# Mutations in a minibinder against a DUF3168 domain-containing protein

The target was a DUF3168 domain-containing protein.

Target sequence: MIDILNIIYTTLSKNDIIHTTCEERIKYYDFPSTGNSNKTFLLIIPLDVPVPTNFSSNEAMWEDFLVQIDVQSDDRLTVKQIQEEVRKEMKQIGFGQLAGGLDEYFPETGRFVDARKYSGLPYKLYQ

Starting binder sequence: GKITKKEIRKRAQRVLKYFKYVGFIGYQLALALQKKIKENFEDEKLKKEILKVYYKAEKANRYEFTVYVANSILEILDR

All structures were computer models, and every effect on binding was predicted from them rather than measured.

## Arg14Lys and Gln28Trp

Together, Arg14Lys and Gln28Trp were predicted to hurt binding relative to the starting design, which remained the reference (the best design so far). In the binder, Arg14 of helix 1 had formed a salt bridge with target Glu108, and Gln28 of helix 2 a hydrogen bond with target Gln72. The candidate could not be placed reliably on the target. The shorter lysine or the bulky tryptophan may have disrupted these polar pairings, but their effects could not be separated.

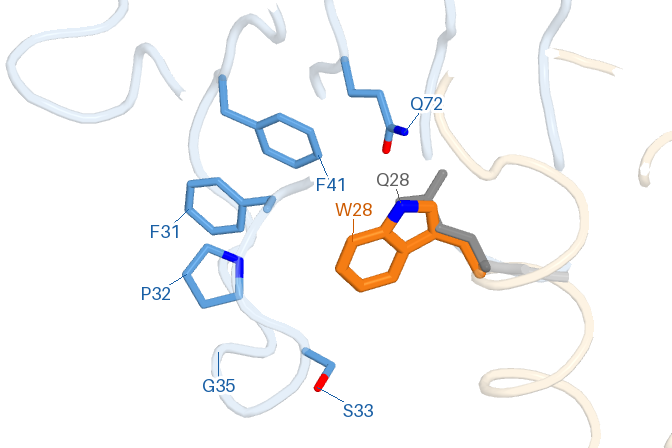
Gln28Trp, with the old side chain in gray, the new one in orange, and target residues including Phe31, Phe41 and Gln72 in blue. These views use one predicted model apiece and draw its polar contacts as dashes; only those that persist from model to model count as bonds in the text.

## Gln28Met

According to the model, Gln28Met weakened the interface, and it was not kept. Methionine lay against target Gln72 and Thr109, but the hydrogen bond to Gln72 was gone. Because the two side chains are similar in length, the result suggested that nonpolar contact was a poor substitute for the glutamine amide.

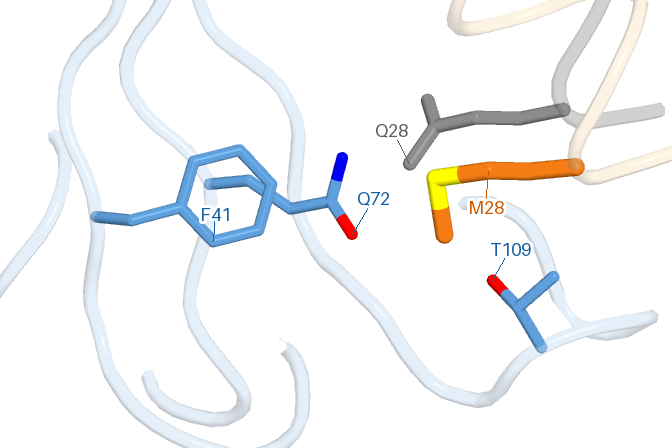
Gln28Met with target Phe41, Gln72 and Thr109.

## Leu29Glu

Introducing Leu29Glu into the binder sharply lowered its predicted affinity, so leucine was retained. From helix 2, it had rested against target Phe106 and Glu108, whereas the candidate had no dependable binding orientation. A carboxylate would plausibly both lose the hydrophobic contact with the ring and repel the target glutamate.

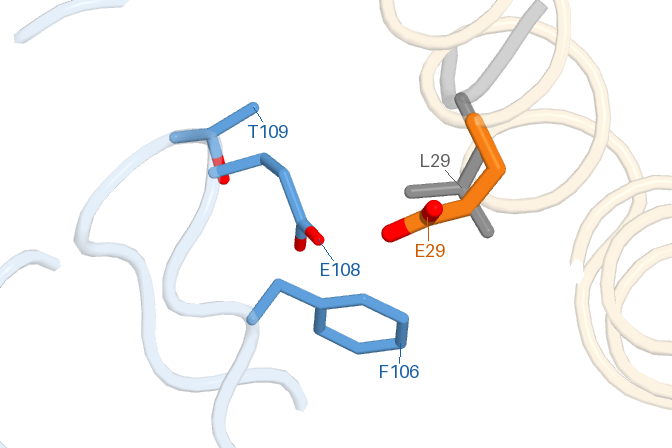
Leu29Glu with target Phe106, Glu108 and Thr109.

## Arg11His

Arg11His was expected to leave the binder holding the target about as tightly, and the reference was unchanged. Both side chains touched target Glu108 from helix 1. The arginine had made no salt bridge there, which may explain why its charge seemed dispensable.

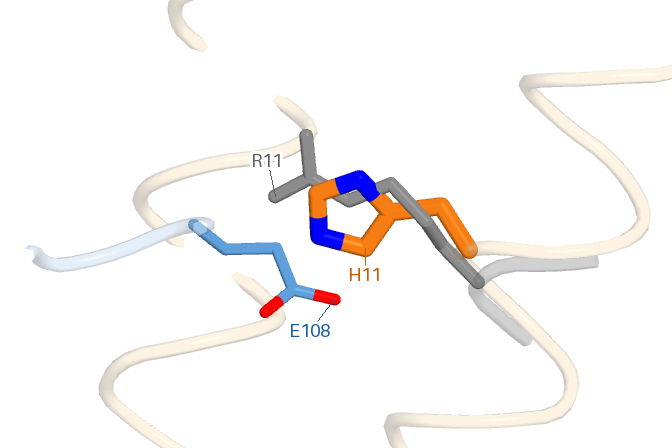
Arg11His with target Glu108.

## Arg62Lys

Arg62Lys made the candidate a tighter predicted binder than the reference and was carried forward. On binder helix 4, lysine preserved both the packing and the salt bridge with target Asp30. Elsewhere, the backbone of binder Tyr21 gained a hydrogen bond to target Gln68. The local contacts did not explain the improvement, although the smaller cation may have let the binder settle differently.

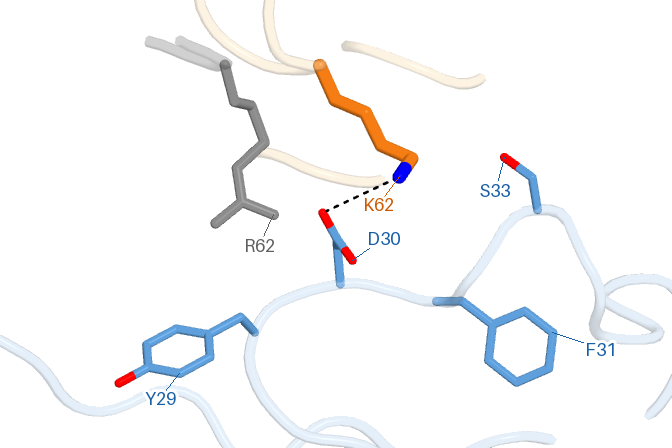
Arg62Lys with target Tyr29, Asp30, Phe31 and Ser33.

## Gln28Tyr

The Gln28Tyr mutation was computed to hurt binding severely and was discarded. Glutamine had hydrogen-bonded to target Gln72, but no trustworthy complex was obtained with tyrosine. Although tyrosine can also form hydrogen bonds, its rigid ring holds the hydroxyl farther out and may not have fitted the site.

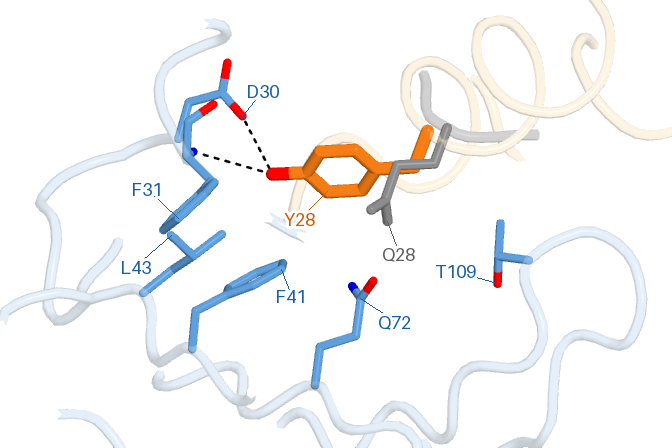
Gln28Tyr with target residues including Phe31, Phe41, Gln72 and Thr109.

## Gln28Ile

The model indicated that Gln28Ile greatly weakened the interface, and the reference stood. The candidate's position on the target was uncertain. Isoleucine has no polar group to offer target Gln72, and its branching near the backbone may have been a further handicap within helix 2.

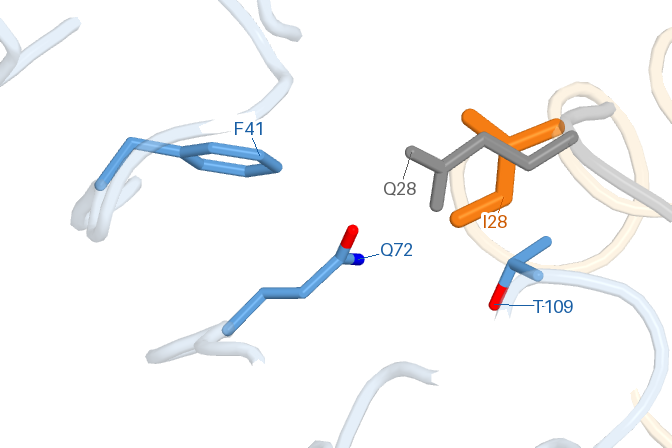
Gln28Ile with target Phe41, Gln72 and Thr109.

## Gln28Ala

Introducing Gln28Ala markedly reduced the predicted affinity, so glutamine stayed. Alanine lost the bond to target Gln72 and only grazed target Thr109. Farther away, binder Tyr18 and Val22 parted from target Leu102, Val22 met target Ile45, and the backbone bond from binder Tyr21 to target Gln68 disappeared. These shifts suggested that Gln28 helped to align the wider interface.

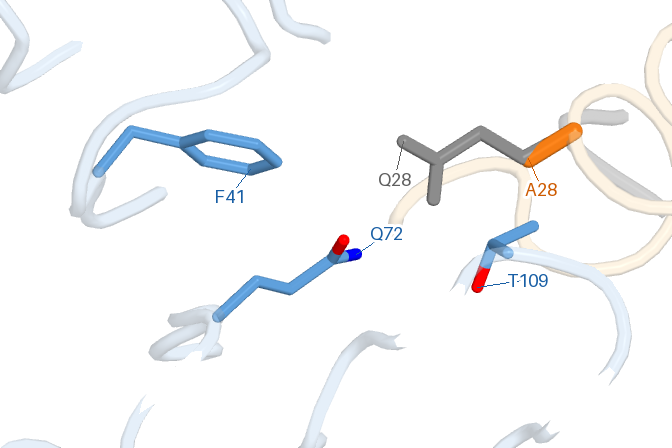
Gln28Ala with target Phe41, Gln72 and Thr109.

## Leu29Phe

Leu29Phe was predicted to leave the binder attached far less tightly and was not adopted. Leucine had fitted against target Phe106 and Glu108, while phenylalanine gave no reliable arrangement. Taken with Leu29Glu, this implied that the position needed suitable size and shape as well as hydrophobicity.

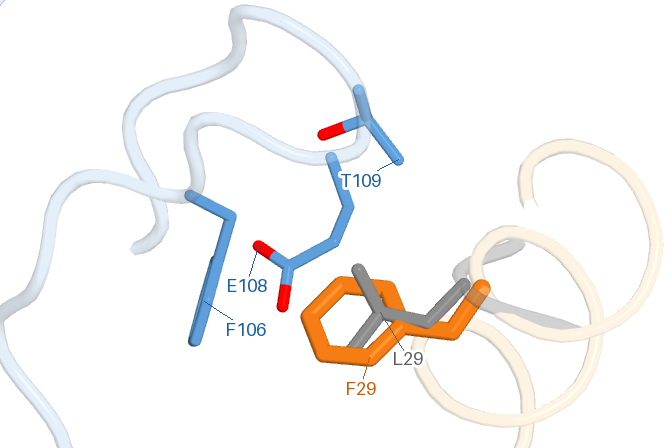
Leu29Phe with target Phe106, Glu108 and Thr109.

## Tyr18Trp and Val22His

Tyr18Trp with Val22His produced a much looser predicted binder than the reference, and neither was kept. On helix 1, tryptophan touched target Leu102, Glu104 and Phe106, as tyrosine had. In the following binder loop, histidine exchanged the valine's contacts with target Leu102 and Val113 for a hydrogen bond to target Gln68, which lost its bond to the backbone of binder Tyr21. Histidine may have competed for that partner, but either mutation could have caused the decline.

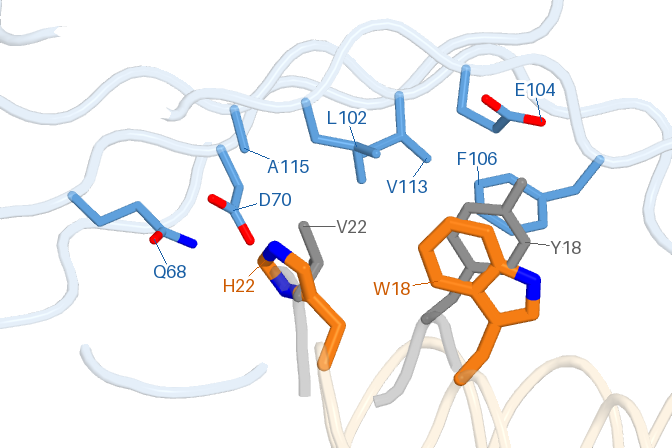
Tyr18Trp and Val22His with target residues including Gln68, Leu102, Glu104, Phe106 and Val113.

## Ala32His

The Ala32His mutation hurt modelled binding and was set aside. Alanine in helix 2 had sat against target Glu108, which histidine scarcely touched despite being larger. A methyl group probably suited this close approach better than a ring.

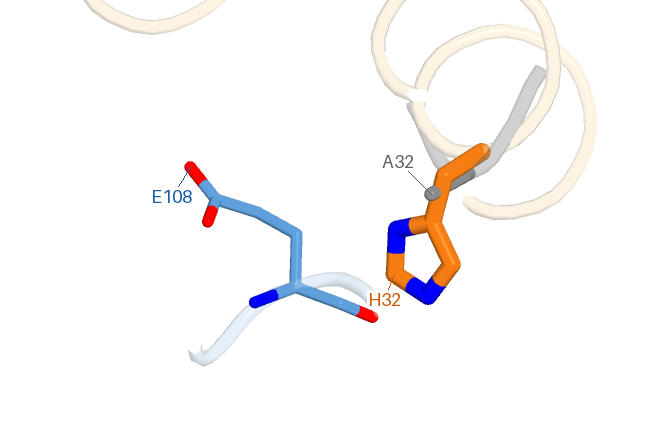
Ala32His with target Glu108.

## Ile25Leu

In the model, Ile25Leu strengthened the interface, and it joined Arg62Lys in the reference. Both isomers contacted target Phe106 and Val113 from helix 2, and elsewhere binder Val22 lost its contact with target Leu102. The contacts therefore offered no clear explanation. Leucine may have matched this hydrophobic patch more closely, or helped through its greater preference for helices.

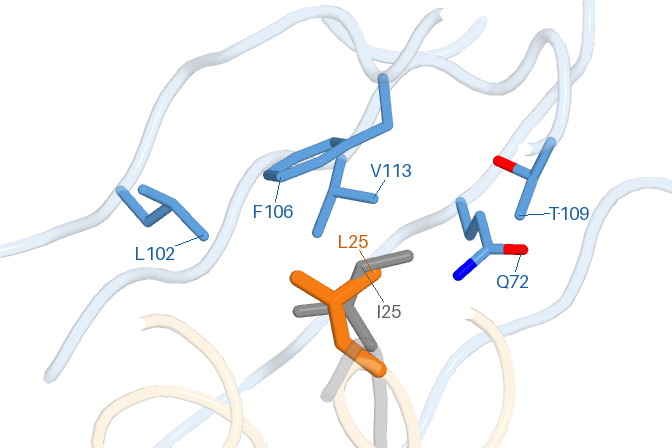
Ile25Leu with target Gln72, Leu102, Phe106, Thr109 and Val113.

## Val22Ala and Phe24Arg

Introducing Val22Ala and Phe24Arg greatly lowered the computed affinity, and the pair was dropped. In this reference, binder Val22 touched target Asp70, while Phe24 of binder helix 2 nestled among target Asp30, Phe31, Phe41 and Leu43. The candidate's binding mode was unresolved. Placing a charge in that largely hydrophobic site was a plausible cost, though shortening the valine may also have contributed.

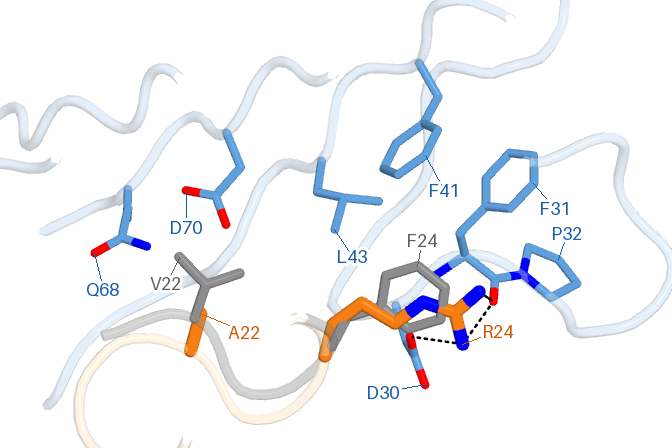
Val22Ala and Phe24Arg with target residues including Asp30, Phe31, Phe41, Leu43 and Asp70.

## Tyr18Arg and Phe24Trp

Tyr18Arg with Phe24Trp was expected to leave the target bound much less tightly, and neither was retained. Binder Tyr18 had lain across target Leu102, Glu104 and Phe106, hydrogen-bonding to the glutamate, and binder Phe24 had occupied the site beside target Phe31 and Phe41. No convincing complex emerged for the candidate. Losing one aromatic ring, enlarging the other, or both may have spoiled the fit.

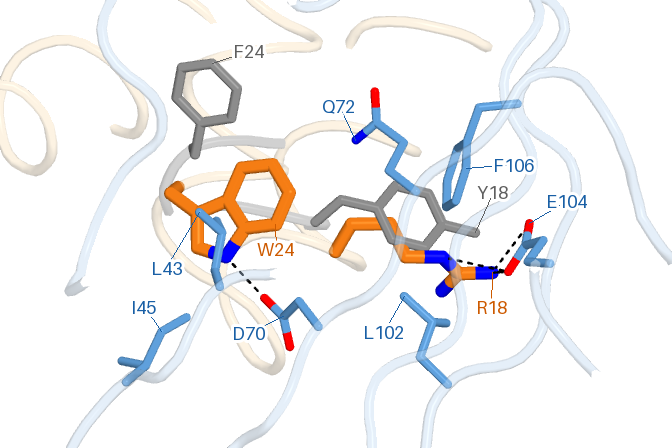
Tyr18Arg and Phe24Trp with target residues including Leu43, Gln72, Leu102, Glu104 and Phe106.

## Tyr18Trp

Tyr18Trp alone made the candidate a far looser predicted binder than the reference, so tyrosine remained. Tryptophan still reached target Leu102 and Phe106 but lost both the packing and the hydrogen bond with target Glu104. Binder Leu25 also separated from target Val113, although binder Lys62 gained packing against target Asp30. The larger ring may have displaced its neighbors, and it could likewise have contributed to the earlier result with Val22His.

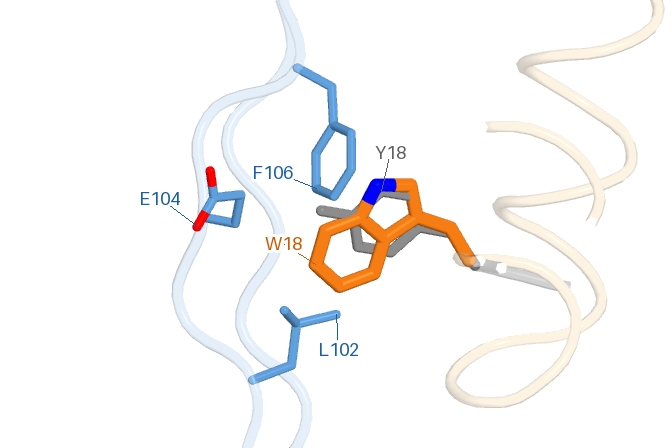
Tyr18Trp with target Leu102, Glu104 and Phe106.

## Tyr21Ile and Tyr63Gly

The combination of Tyr21Ile and Tyr63Gly was predicted to help binding, and both entered the reference. In helix 1, isoleucine maintained the contact with target Leu102 and the backbone hydrogen bond to target Gln68, so neither required an aromatic ring. In helix 4, glycine gave up the tyrosine's hydrogen bond to target Asp30 and made no persistent contact. These contacts did not account for the gain, and neither mutation was tested alone.

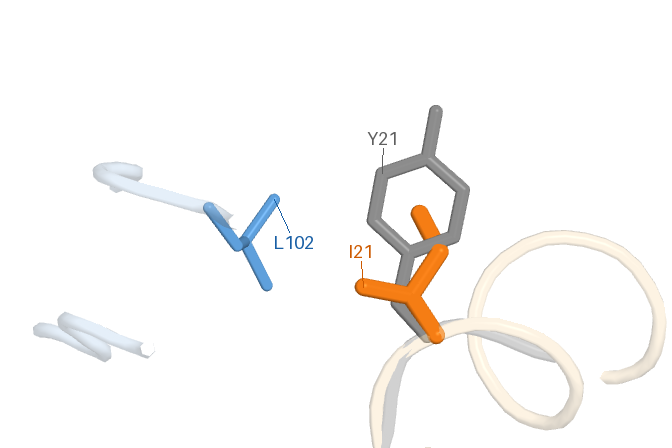
Tyr21Ile with target Leu102.

## Tyr21Ile, Ile25Leu, Arg62Lys and Tyr63Gly combined

The best design carried these four mutations. Its interface was modelled with confidence, and its predicted binding was far better than that of the starting design.

Final binder sequence: GKITKKEIRKRAQRVLKYFKIVGFLGYQLALALQKKIKENFEDEKLKKEILKVYYKAEKANKGEFTVYVANSILEILDR

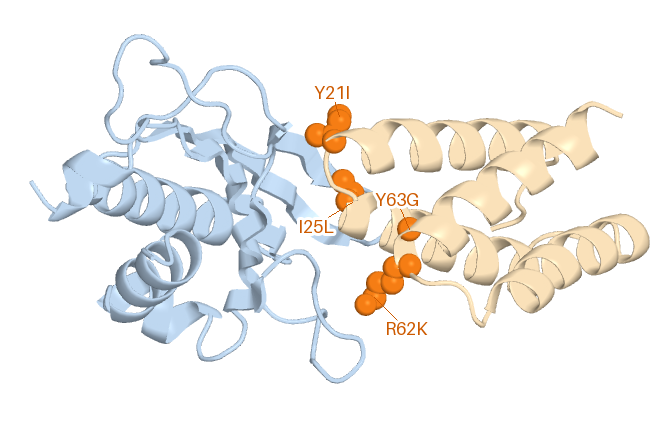
The whole final complex, with the target in pale blue, the binder in pale orange, and side chains that differ from the start as orange spheres.

The predictions favored a binder that covered the hydrophobic residues of the target's strands with closely fitting side chains. Tyrosine at binder position 18 spanned target Leu102 and Phe106 while bonding to Glu104, and phenylalanine at 24, varied only in double mutants, met target Phe31, Phe41 and Leu43. Leucine was preferred at both 25 and 29, beside target Phe106. Isoleucine sufficed at 21, and the small alanine suited 32.

The favored polar partners were binder Gln28 for target Gln72, which outranked every replacement tried, and binder Lys62 for target Asp30. Binder Arg14 kept its salt bridge with target Glu108, though its contribution was never isolated. The predictions argued against removing the amide at binder position 28, placing an acid or an aromatic ring at 29, and adding bulk at 18 or 32.